User: How does a small binder suit a surface where greasy side chains lie among lysines and arginines? The target is a flavobacterial sensor of an ECF-type sigma factor.

Target: MKRVFLISFFILTTLQVTAQANREKIKAMKTAFITNALDLSSKEAEKFWPIYNEYDKRIYRAKTIKTREIAQRVRAAGGVQQLSNSQASNILQEFIDIDFEVAKAKQDLKNKLINVVSAKKIILLFRAEQDFNKKLLRDFREQRQKNLQKRIRN

Starting minibinder: DEESSEVKELIESIIEIAEDVKIMLEYFGRDSGDSDDDDDDDDEEDLKEFIRESIEELLDLLDELKDEGAPSYVISFLIFYIIILLA

Folding the sequences together gives this model.
């Protein structure tokens, strides 16, 4: 009984610490990547990052949290075919509202950044986000393949 | 002792891999409605391969954790955590 409780507590604590550390590491990598890709001066970066971080939080809430919550409700109902017309109509509107939220977040980002960096750098920002995601995926895959090779070696 | 340290390291590795998968799913999920539709077939396939590779490593690590004597409830909790994370 006490051993099970202690081990469960260790696992939960390790999960929380590991997840937080991973999130902070990735955020720092993204910050460095975008700063370099946009060639941000120190003055530009000082104003850019608070604005971008606010935008990033809005996108995370809209794309990651709200979409996952909707998907969970659809699964709990037994899939789309099991939704009532009222439930389906509400869910459809929620997806549309997410799209509006994302578009509005991009508009606000542009409006706040246009006085901080050139419009060219704002366009480059969206390319840099995609480039970072691709780089991160490539780096993670290389690590997976390296680790799998070690295990095959015995 | 040495076996306890190995169990801890295995658990940490399992958690770390599972969280990397979650982060990649979150990051690629953000790209929908942008230029994803232009040339994202290669990216989507790479993501699927990363997920497959990660699940393979997770299964290998879970087997090693069993061999190191971890209790069944620890294995079950980690499997449940992975399933929830990848859902």
């Amino acid at each position: 009984m006490k051993r099970v409780f202690l081990i469960s507590f260790f696992i939960l604590t390790t999960l929380q610490v590991t997840a937080q550390a991973n999130r902070e590491k990735i955020k720092a990598m993204k910050t460095a990547f975008i700063t370099n890709a946009l060639d941000l001066s120190s003055k530009e970066a000082e104003k850019f990052w608070p604005i971008y971080n606010e935008y990033d939080k809005r996108i995370y809430r809209a794309k990651t949290i709200k979409t996952r919550e909707i998907a969970q409700r659809v699964r709990a109902a037994g899939g789309v075919q099991q939704l009532s017309n009222s439930q389906a109509s509400n869910i459809l509107q929620e997806f549309i509202d997410i799209d509006f939220e994302v578009a509005k977040a991009k508009q606000d980002l542009k409006n706040k950044l246009i006085n901080v960096v050139s419009a060219k750098k704002i366009i480059l920002l969206f390319r840099a986000e995609q480039d970072f995601n691709k780089k991160l995926l490539r780096d993670f895959r290389e690590q997976r393949q390296k680790n799998l090779q070690k295990r095959i070696r015995n | 002792d040495e076996e306890s340290s190995e169990v801890k390291e295995l658990i940490e590795s399992i958690i770390e891999i599972a969280e990397d998968v979650k982060i990649m799913l979150e990051y690629f999920g953000r790209d929908s409605g942008d230029s994803d539709d232009d040339d994202d077939d290669d990216d989507e396939e790479d993501l699927k391969e990363f997920i497959r590779e990660s699940i393979e490593e997770l299964l290998d690590l879970l087997d090693e954790l069993k061999d190191e004597g971890a209790p069944s409830y620890v294995i079950s909790f980690l499997i449940f955590y992975i399933i929830i994370l990848l859902a």

Model: It has to cover nonpolar patches without burying unpaired charges. Every complex here is modelled, so structures and binding outcomes are predictions, not measurements. Each mutant is compared with the template, the best design so far. Edited residues are the binder's, and the partners they contact are the target's.

User: What does I17W/G29E/F50Q do?

Model: In the first helix, I17 rests on R144 and G29 grazes K63; in the second, F50 lies against L137, F140, R141 and R144. Computed binding goes down sharply. No reliable pose emerges, so blaming the lost phenyl ring is only an inference.

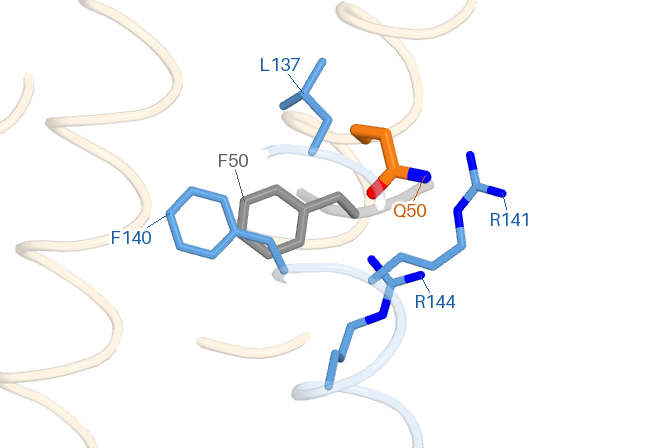
F50Q beside target L137, F140, R141 and R144, with the old side chain gray, the new orange and target residues blue. Throughout, dashed lines are the polar contacts of just the one model drawn; the text goes by what most predictions agree on, which may be fewer bonds.

User: And E16Q/D36F/E57D?

Model: E16 brushes T18 and N22, loop residue D36 has no steady partner, and E57 pairs with R144 and hydrogen-bonds to N147. Predicted binding is stronger, and this becomes the template. F36 reaches I123, while D57 keeps the R144 salt bridge. The added nonpolar contact may help, though no edit is isolated.

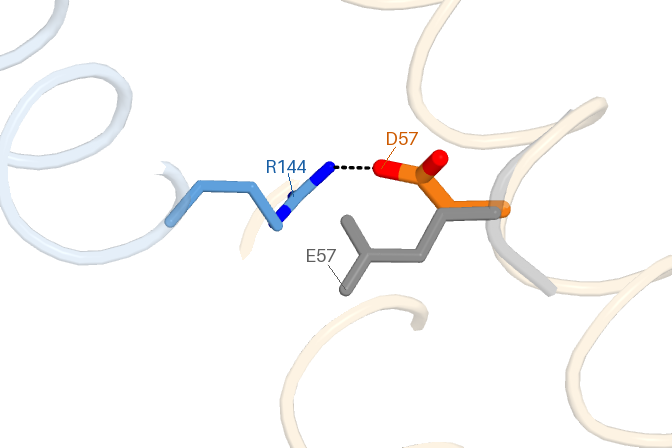
E57D beside target R144, with the old binder laid onto the new pose.

User: What about Q16A/I17M/R30N?

Model: Q16 skims N22, I17 touches R144, and R30 lies across I59 and Y60 while pairing with D56. Predicted binding is much weaker. A16 and M17 lack steady partners; N30 keeps the packing and hydrogen-bonds to T64, but loses the salt bridge, plausibly part of the cost.

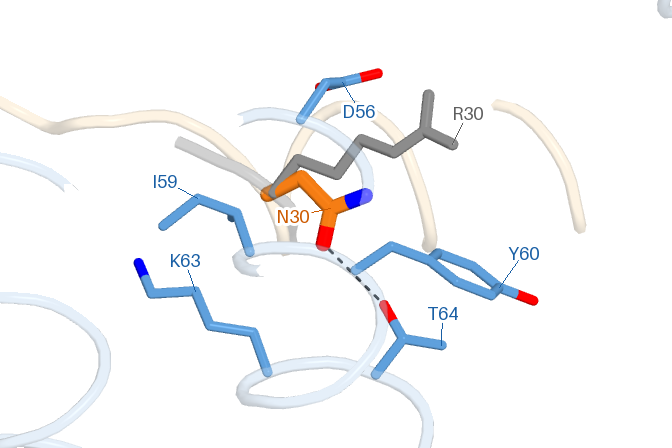
R30N among target D56, I59, Y60, K63 and T64.

User: How does Q16H/D31H/E49D fare?

Model: Q16 skims N22, D31 sits near the similarly charged E129, and E49 pairs with R141. Computed binding holds level, so the template stays. H31 hydrogen-bonds to E129, while the shorter D49 hardly reaches R141; relieved repulsion may offset lost attraction.

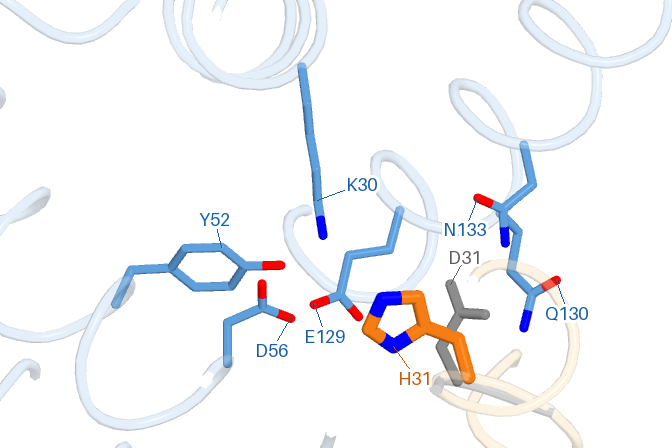
D31H with nearby target residues, including E129, Q130 and N133.

User: And K22E/Y27H/L47M?

Model: K22 sits near positive R68, Y27 nestles against I26, F132 and L136, and L47 grazes L137. Computed binding goes down. E22 gains a salt bridge to R68, but H27 loses I26 and F132, suggesting that the smaller ring covers this patch poorly.

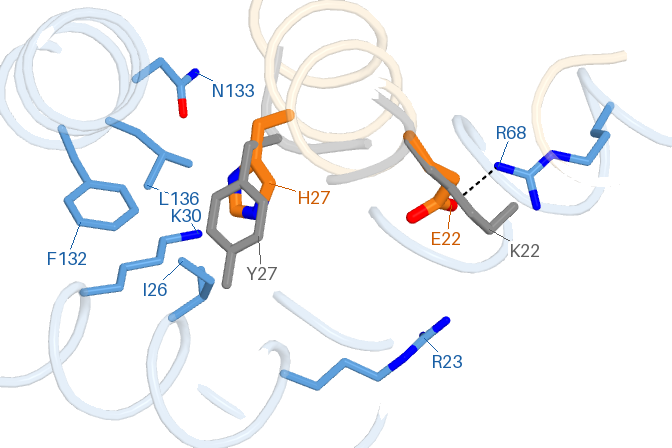
Y27H and K22E with target residues including I26, R68, F132 and L136.

User: What happens with I23W/D34Q/E64L?

Model: I23 contacts target R23, I26 and F140, D34 brushes K106, F126 and Q130, and E64 pairs with R151. Predicted binding is far weaker. W23 trades F140 for L136, binder Y27 loses I26, and L64 cannot form the salt bridge. Tryptophan may crowd its neighbours.

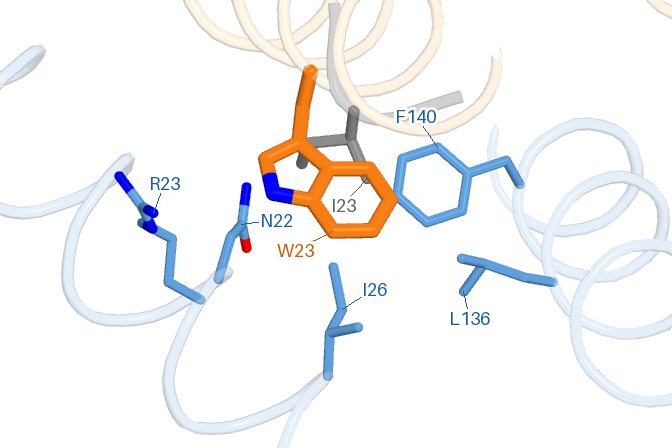
I23W among target N22, R23, I26, L136 and F140.

User: And F28Y/F36Y/F50I?

Model: F28 rests on N133 and L137, F36 on I123, and F50 on L137, F140 and R141. Computed binding goes down steeply. Neither tyrosine holds a steady contact, and I50 misses F140. Both the added hydroxyls and the lost ring could disrupt nonpolar packing.

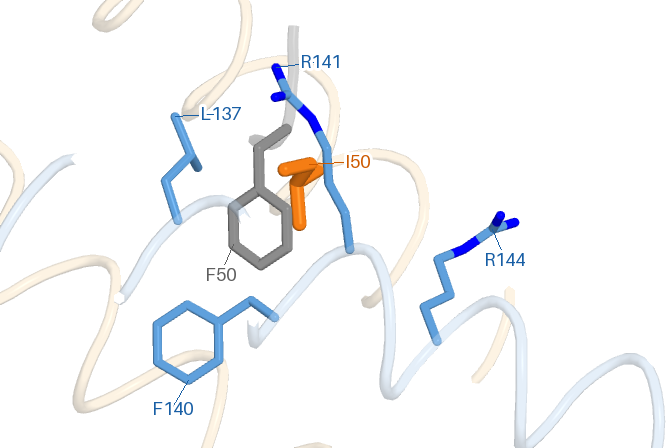
F50I beside target L137, F140, R141 and R144.

User: What about D34L/D37E/A87L?

Model: These loop residues do little: D34 brushes K106, F126 and Q130, D37 has no steady partner, and A87 skims R68, Q72 and R75. Predicted binding is essentially unchanged. L34 settles on F126 and E37 pairs with R127, perhaps offset by binder S35 and D40 losing hydrogen bonds to Q130.

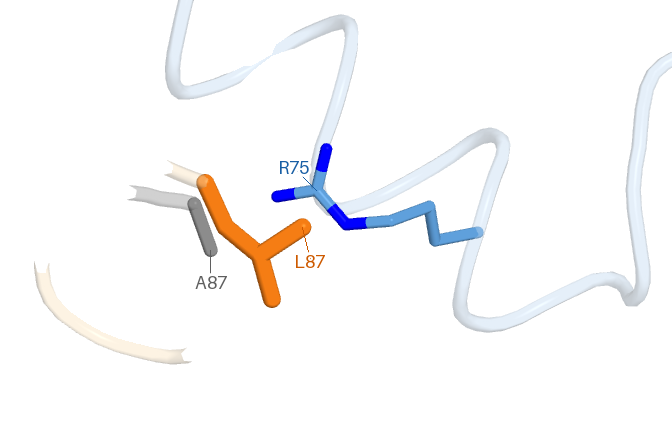
A87L beside target R75.

User: How about Y27N/R30K/L61I?

Model: Y27 covers I26, F132 and L136, R30 engages D56, I59 and Y60, and L61 grazes R151. This mutant's predicted binding is weaker. K30 and I61 preserve their contacts, whereas N27 hydrogen-bonds to N133 but leaves the nonpolar patch. That again suggests the large ring matters.

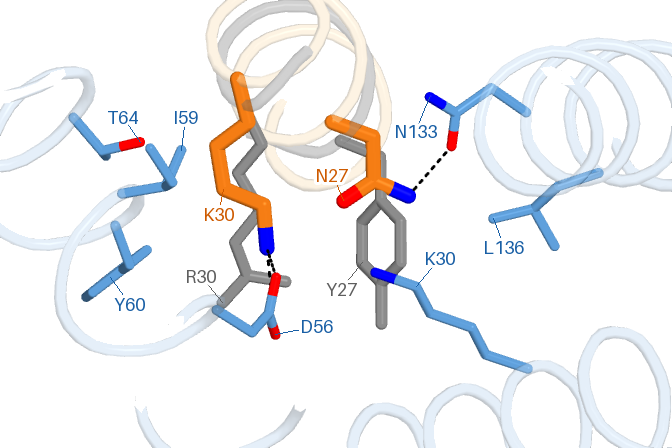
Y27N and R30K with target residues including D56, Y60, N133 and L136.

User: And D34E/F36I/E53Q?

Model: D34 lightly touches K106, F126 and Q130, F36 rests on I123, and E53 pairs with R141. Computed binding hardly moves. E34 gains a salt bridge to K106, Q53 loses its own, and I36 only grazes I123, so gains and losses may cancel.

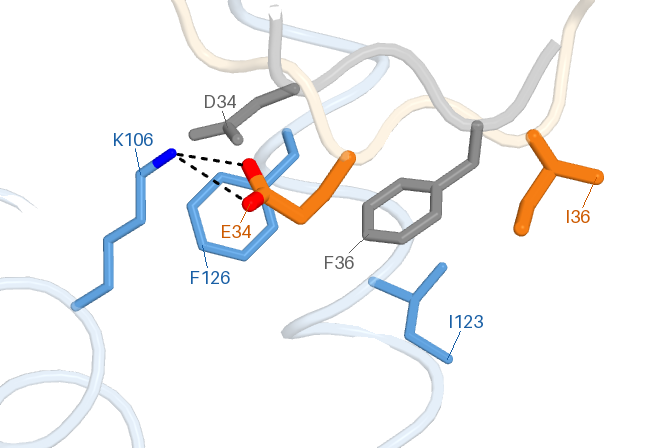
D34E and F36I beside target K106, I123 and F126.

User: What does I15F/E26W/Y81F do?

Model: I15 touches target L15, E26 pairs with R23, and third-helix Y81 skims target Q16. Predicted binding stays about the same. F15 spreads over target L12, L15, Q16 and A19, W26 meets Y60, and F81 reaches L12. The contacts do not explain why this extra packing brings nothing.

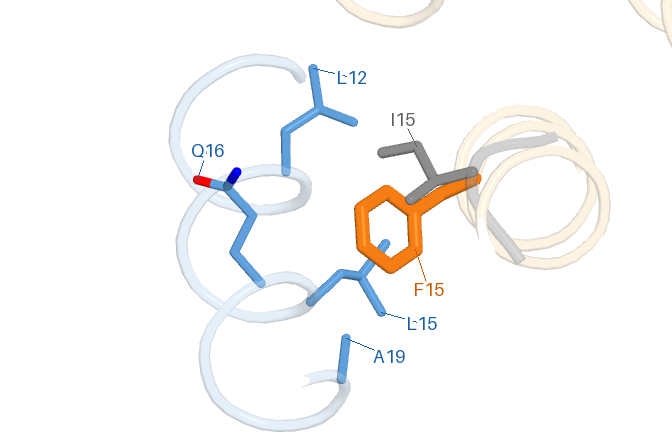
I15F among target L12, L15, Q16 and A19.

User: And I23L/E49L/D57F?

Model: I23 contacts target R23, I26 and F140, while E49 and D57 pair with R141 and R144. Computed binding goes down a long way. L23 loses I26, and although F57 lies against R144 and L148, both salt bridges vanish. Altered branching and lost charge pairing may each contribute.

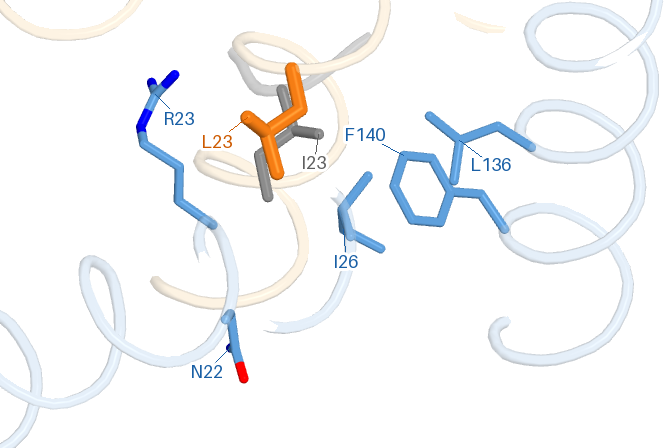
I23L among target N22, R23, I26, L136 and F140.

User: What about D20H/M24L/D34N?

Model: D20 touches F140 and pairs with R144, M24 covers L136, L137 and F140, and D34 brushes K106, F126 and Q130. Computed binding goes up, making this the template. H20 keeps F140 without the salt bridge, L24 retains all three partners, and N34 hydrogen-bonds to K106 and rests on F126. A snugger leucine or a better anchored loop could be responsible, but the edits cannot be separated.

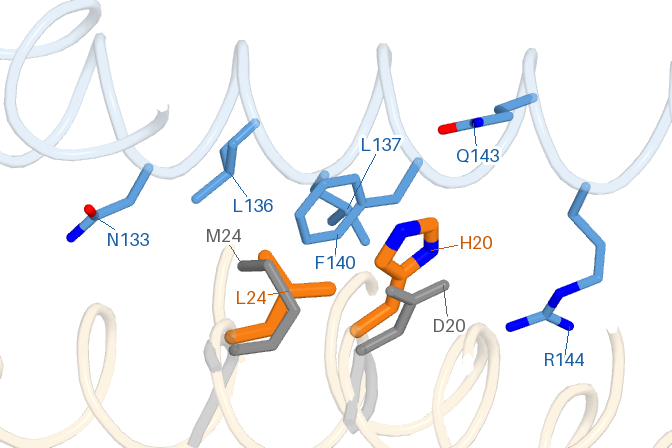
M24L and D20H with target residues including L136, L137, F140 and R144.

User: And H20N/D57A/L61A?

Model: H20 rests on F140, D57 pairs with R144, and L61 grazes R151. There is little change in predicted binding, and the template stays. N20 keeps F140, while A57 gives up the salt bridge. Binder D46 now pairs with R141, possibly compensating.

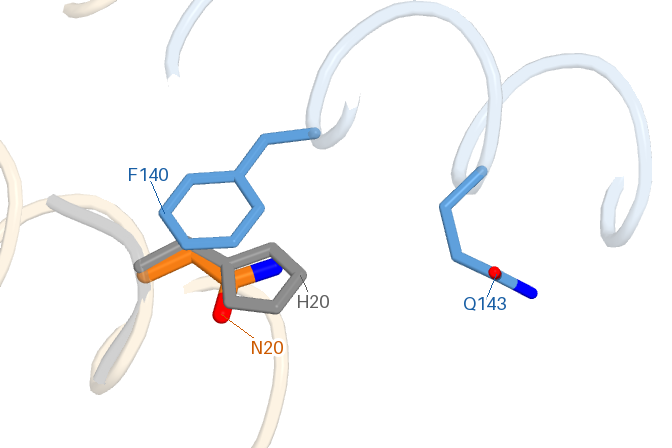
H20N beside target F140 and Q143.

User: How does K22R/L24F/F28E fare?

Model: K22 sits near R23 and R68, L24 covers L136, L137 and F140, and F28 touches N133 and L137. Predicted binding is much weaker. F24 contacts N133 and L137 but misses L136 and F140, and E28 leaves L137. This patch probably suits neither the added bulk nor the charge.

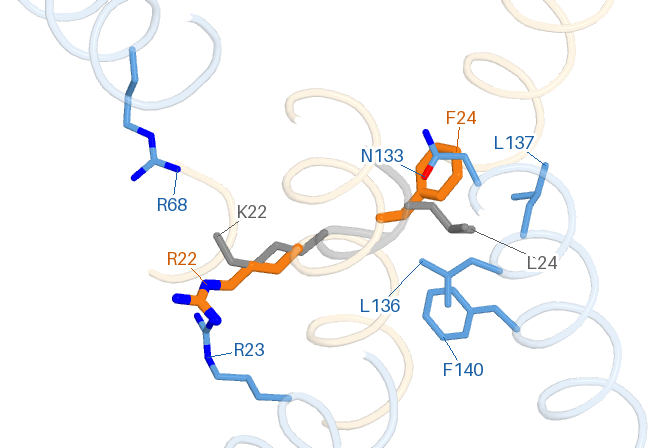
L24F and K22R with target residues including R23, R68, L136, L137 and F140.

User: And I15A/I17L/D40E?

Model: I15 touches target L15, I17 rests on R144, and D40 skims Q130. Computed binding is about level. A15 still reaches its partner, while L17 and E40 have no steady contact, suggesting these positions are peripheral.

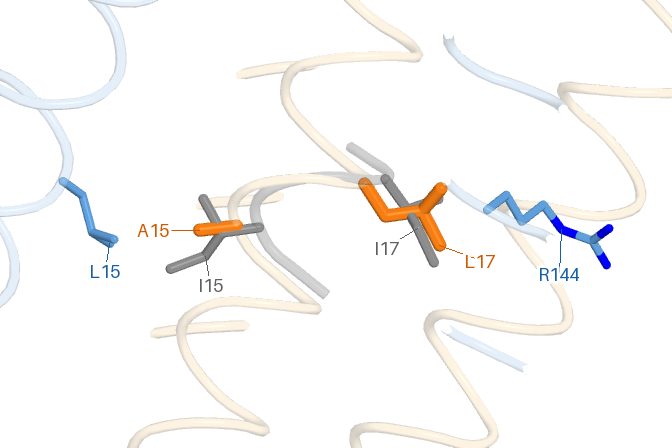
I15A and I17L beside target L15 and R144.

User: What happens with E19G/L24Y/R30F?

Model: E19 grazes target A19, L24 covers L136, L137 and F140, and R30 engages D56, I59 and Y60. Computed binding goes down heavily. Without a dependable pose, reasons are conjecture: glycine may loosen the helix, tyrosine may crowd the patch, and phenylalanine cannot pair with D56.

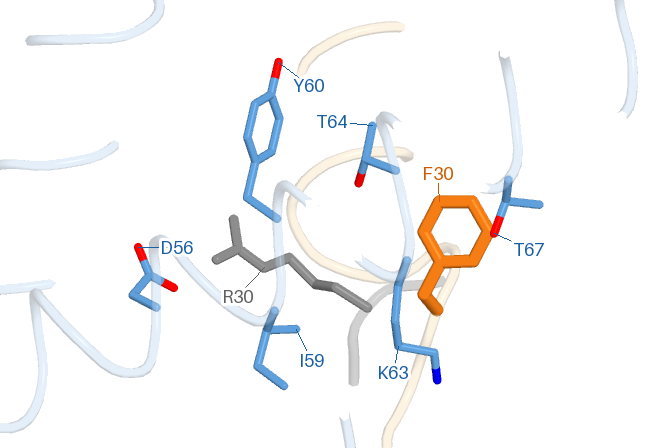
R30F laid onto the earlier design's pose, with target residues including D56, I59 and Y60.

User: Which design is best overall?

Model: The one carrying E16Q/D20H/M24L/D34N/D36F/E57D. Its predicted binding is stronger than the start's, and its interface is modelled with confidence.

Sequence: DEESSEVKELIESIIQIAEHVKILLEYFGRDSGNSFDDDDDDDEEDLKEFIRESIEDLLDLLDELKDEGAPSYVISFLIFYIIILLA

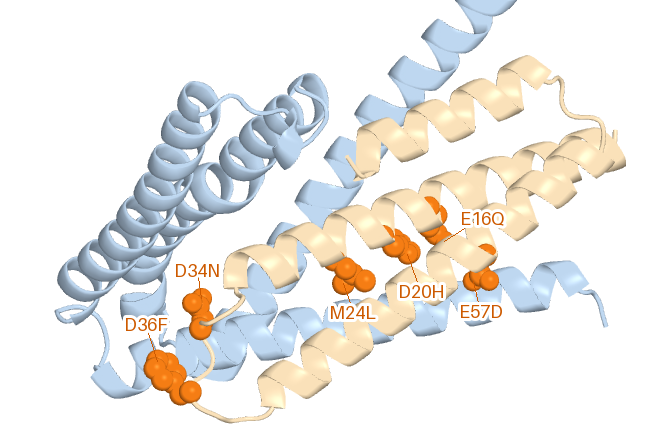
The whole final complex, target pale blue and binder pale orange, with side chains that differ from the start as orange spheres.

User: So what does this target want?

Model: The predictions favor a closely fitted nonpolar core: binder I23 and L24, with aromatic Y27, F28 and F50, covering target I26, F132, L136, L137 and F140. Around it, they favor a long positive side chain at binder position 30 facing target D56, and second-helix acids facing target K134, R141, R144 and R151, though individual salt bridges can be spared. The binder's loop accepts varied residues; the best design places N34 against K106 and F126, and F36 against I123 and F126.

Since the edits come in groups, the warnings are inferences: avoid large rings at binder positions 23 and 24, smaller or more polar replacements for the core aromatics, a neutral residue at 30, and swapping several arginine-facing acids for greasy side chains.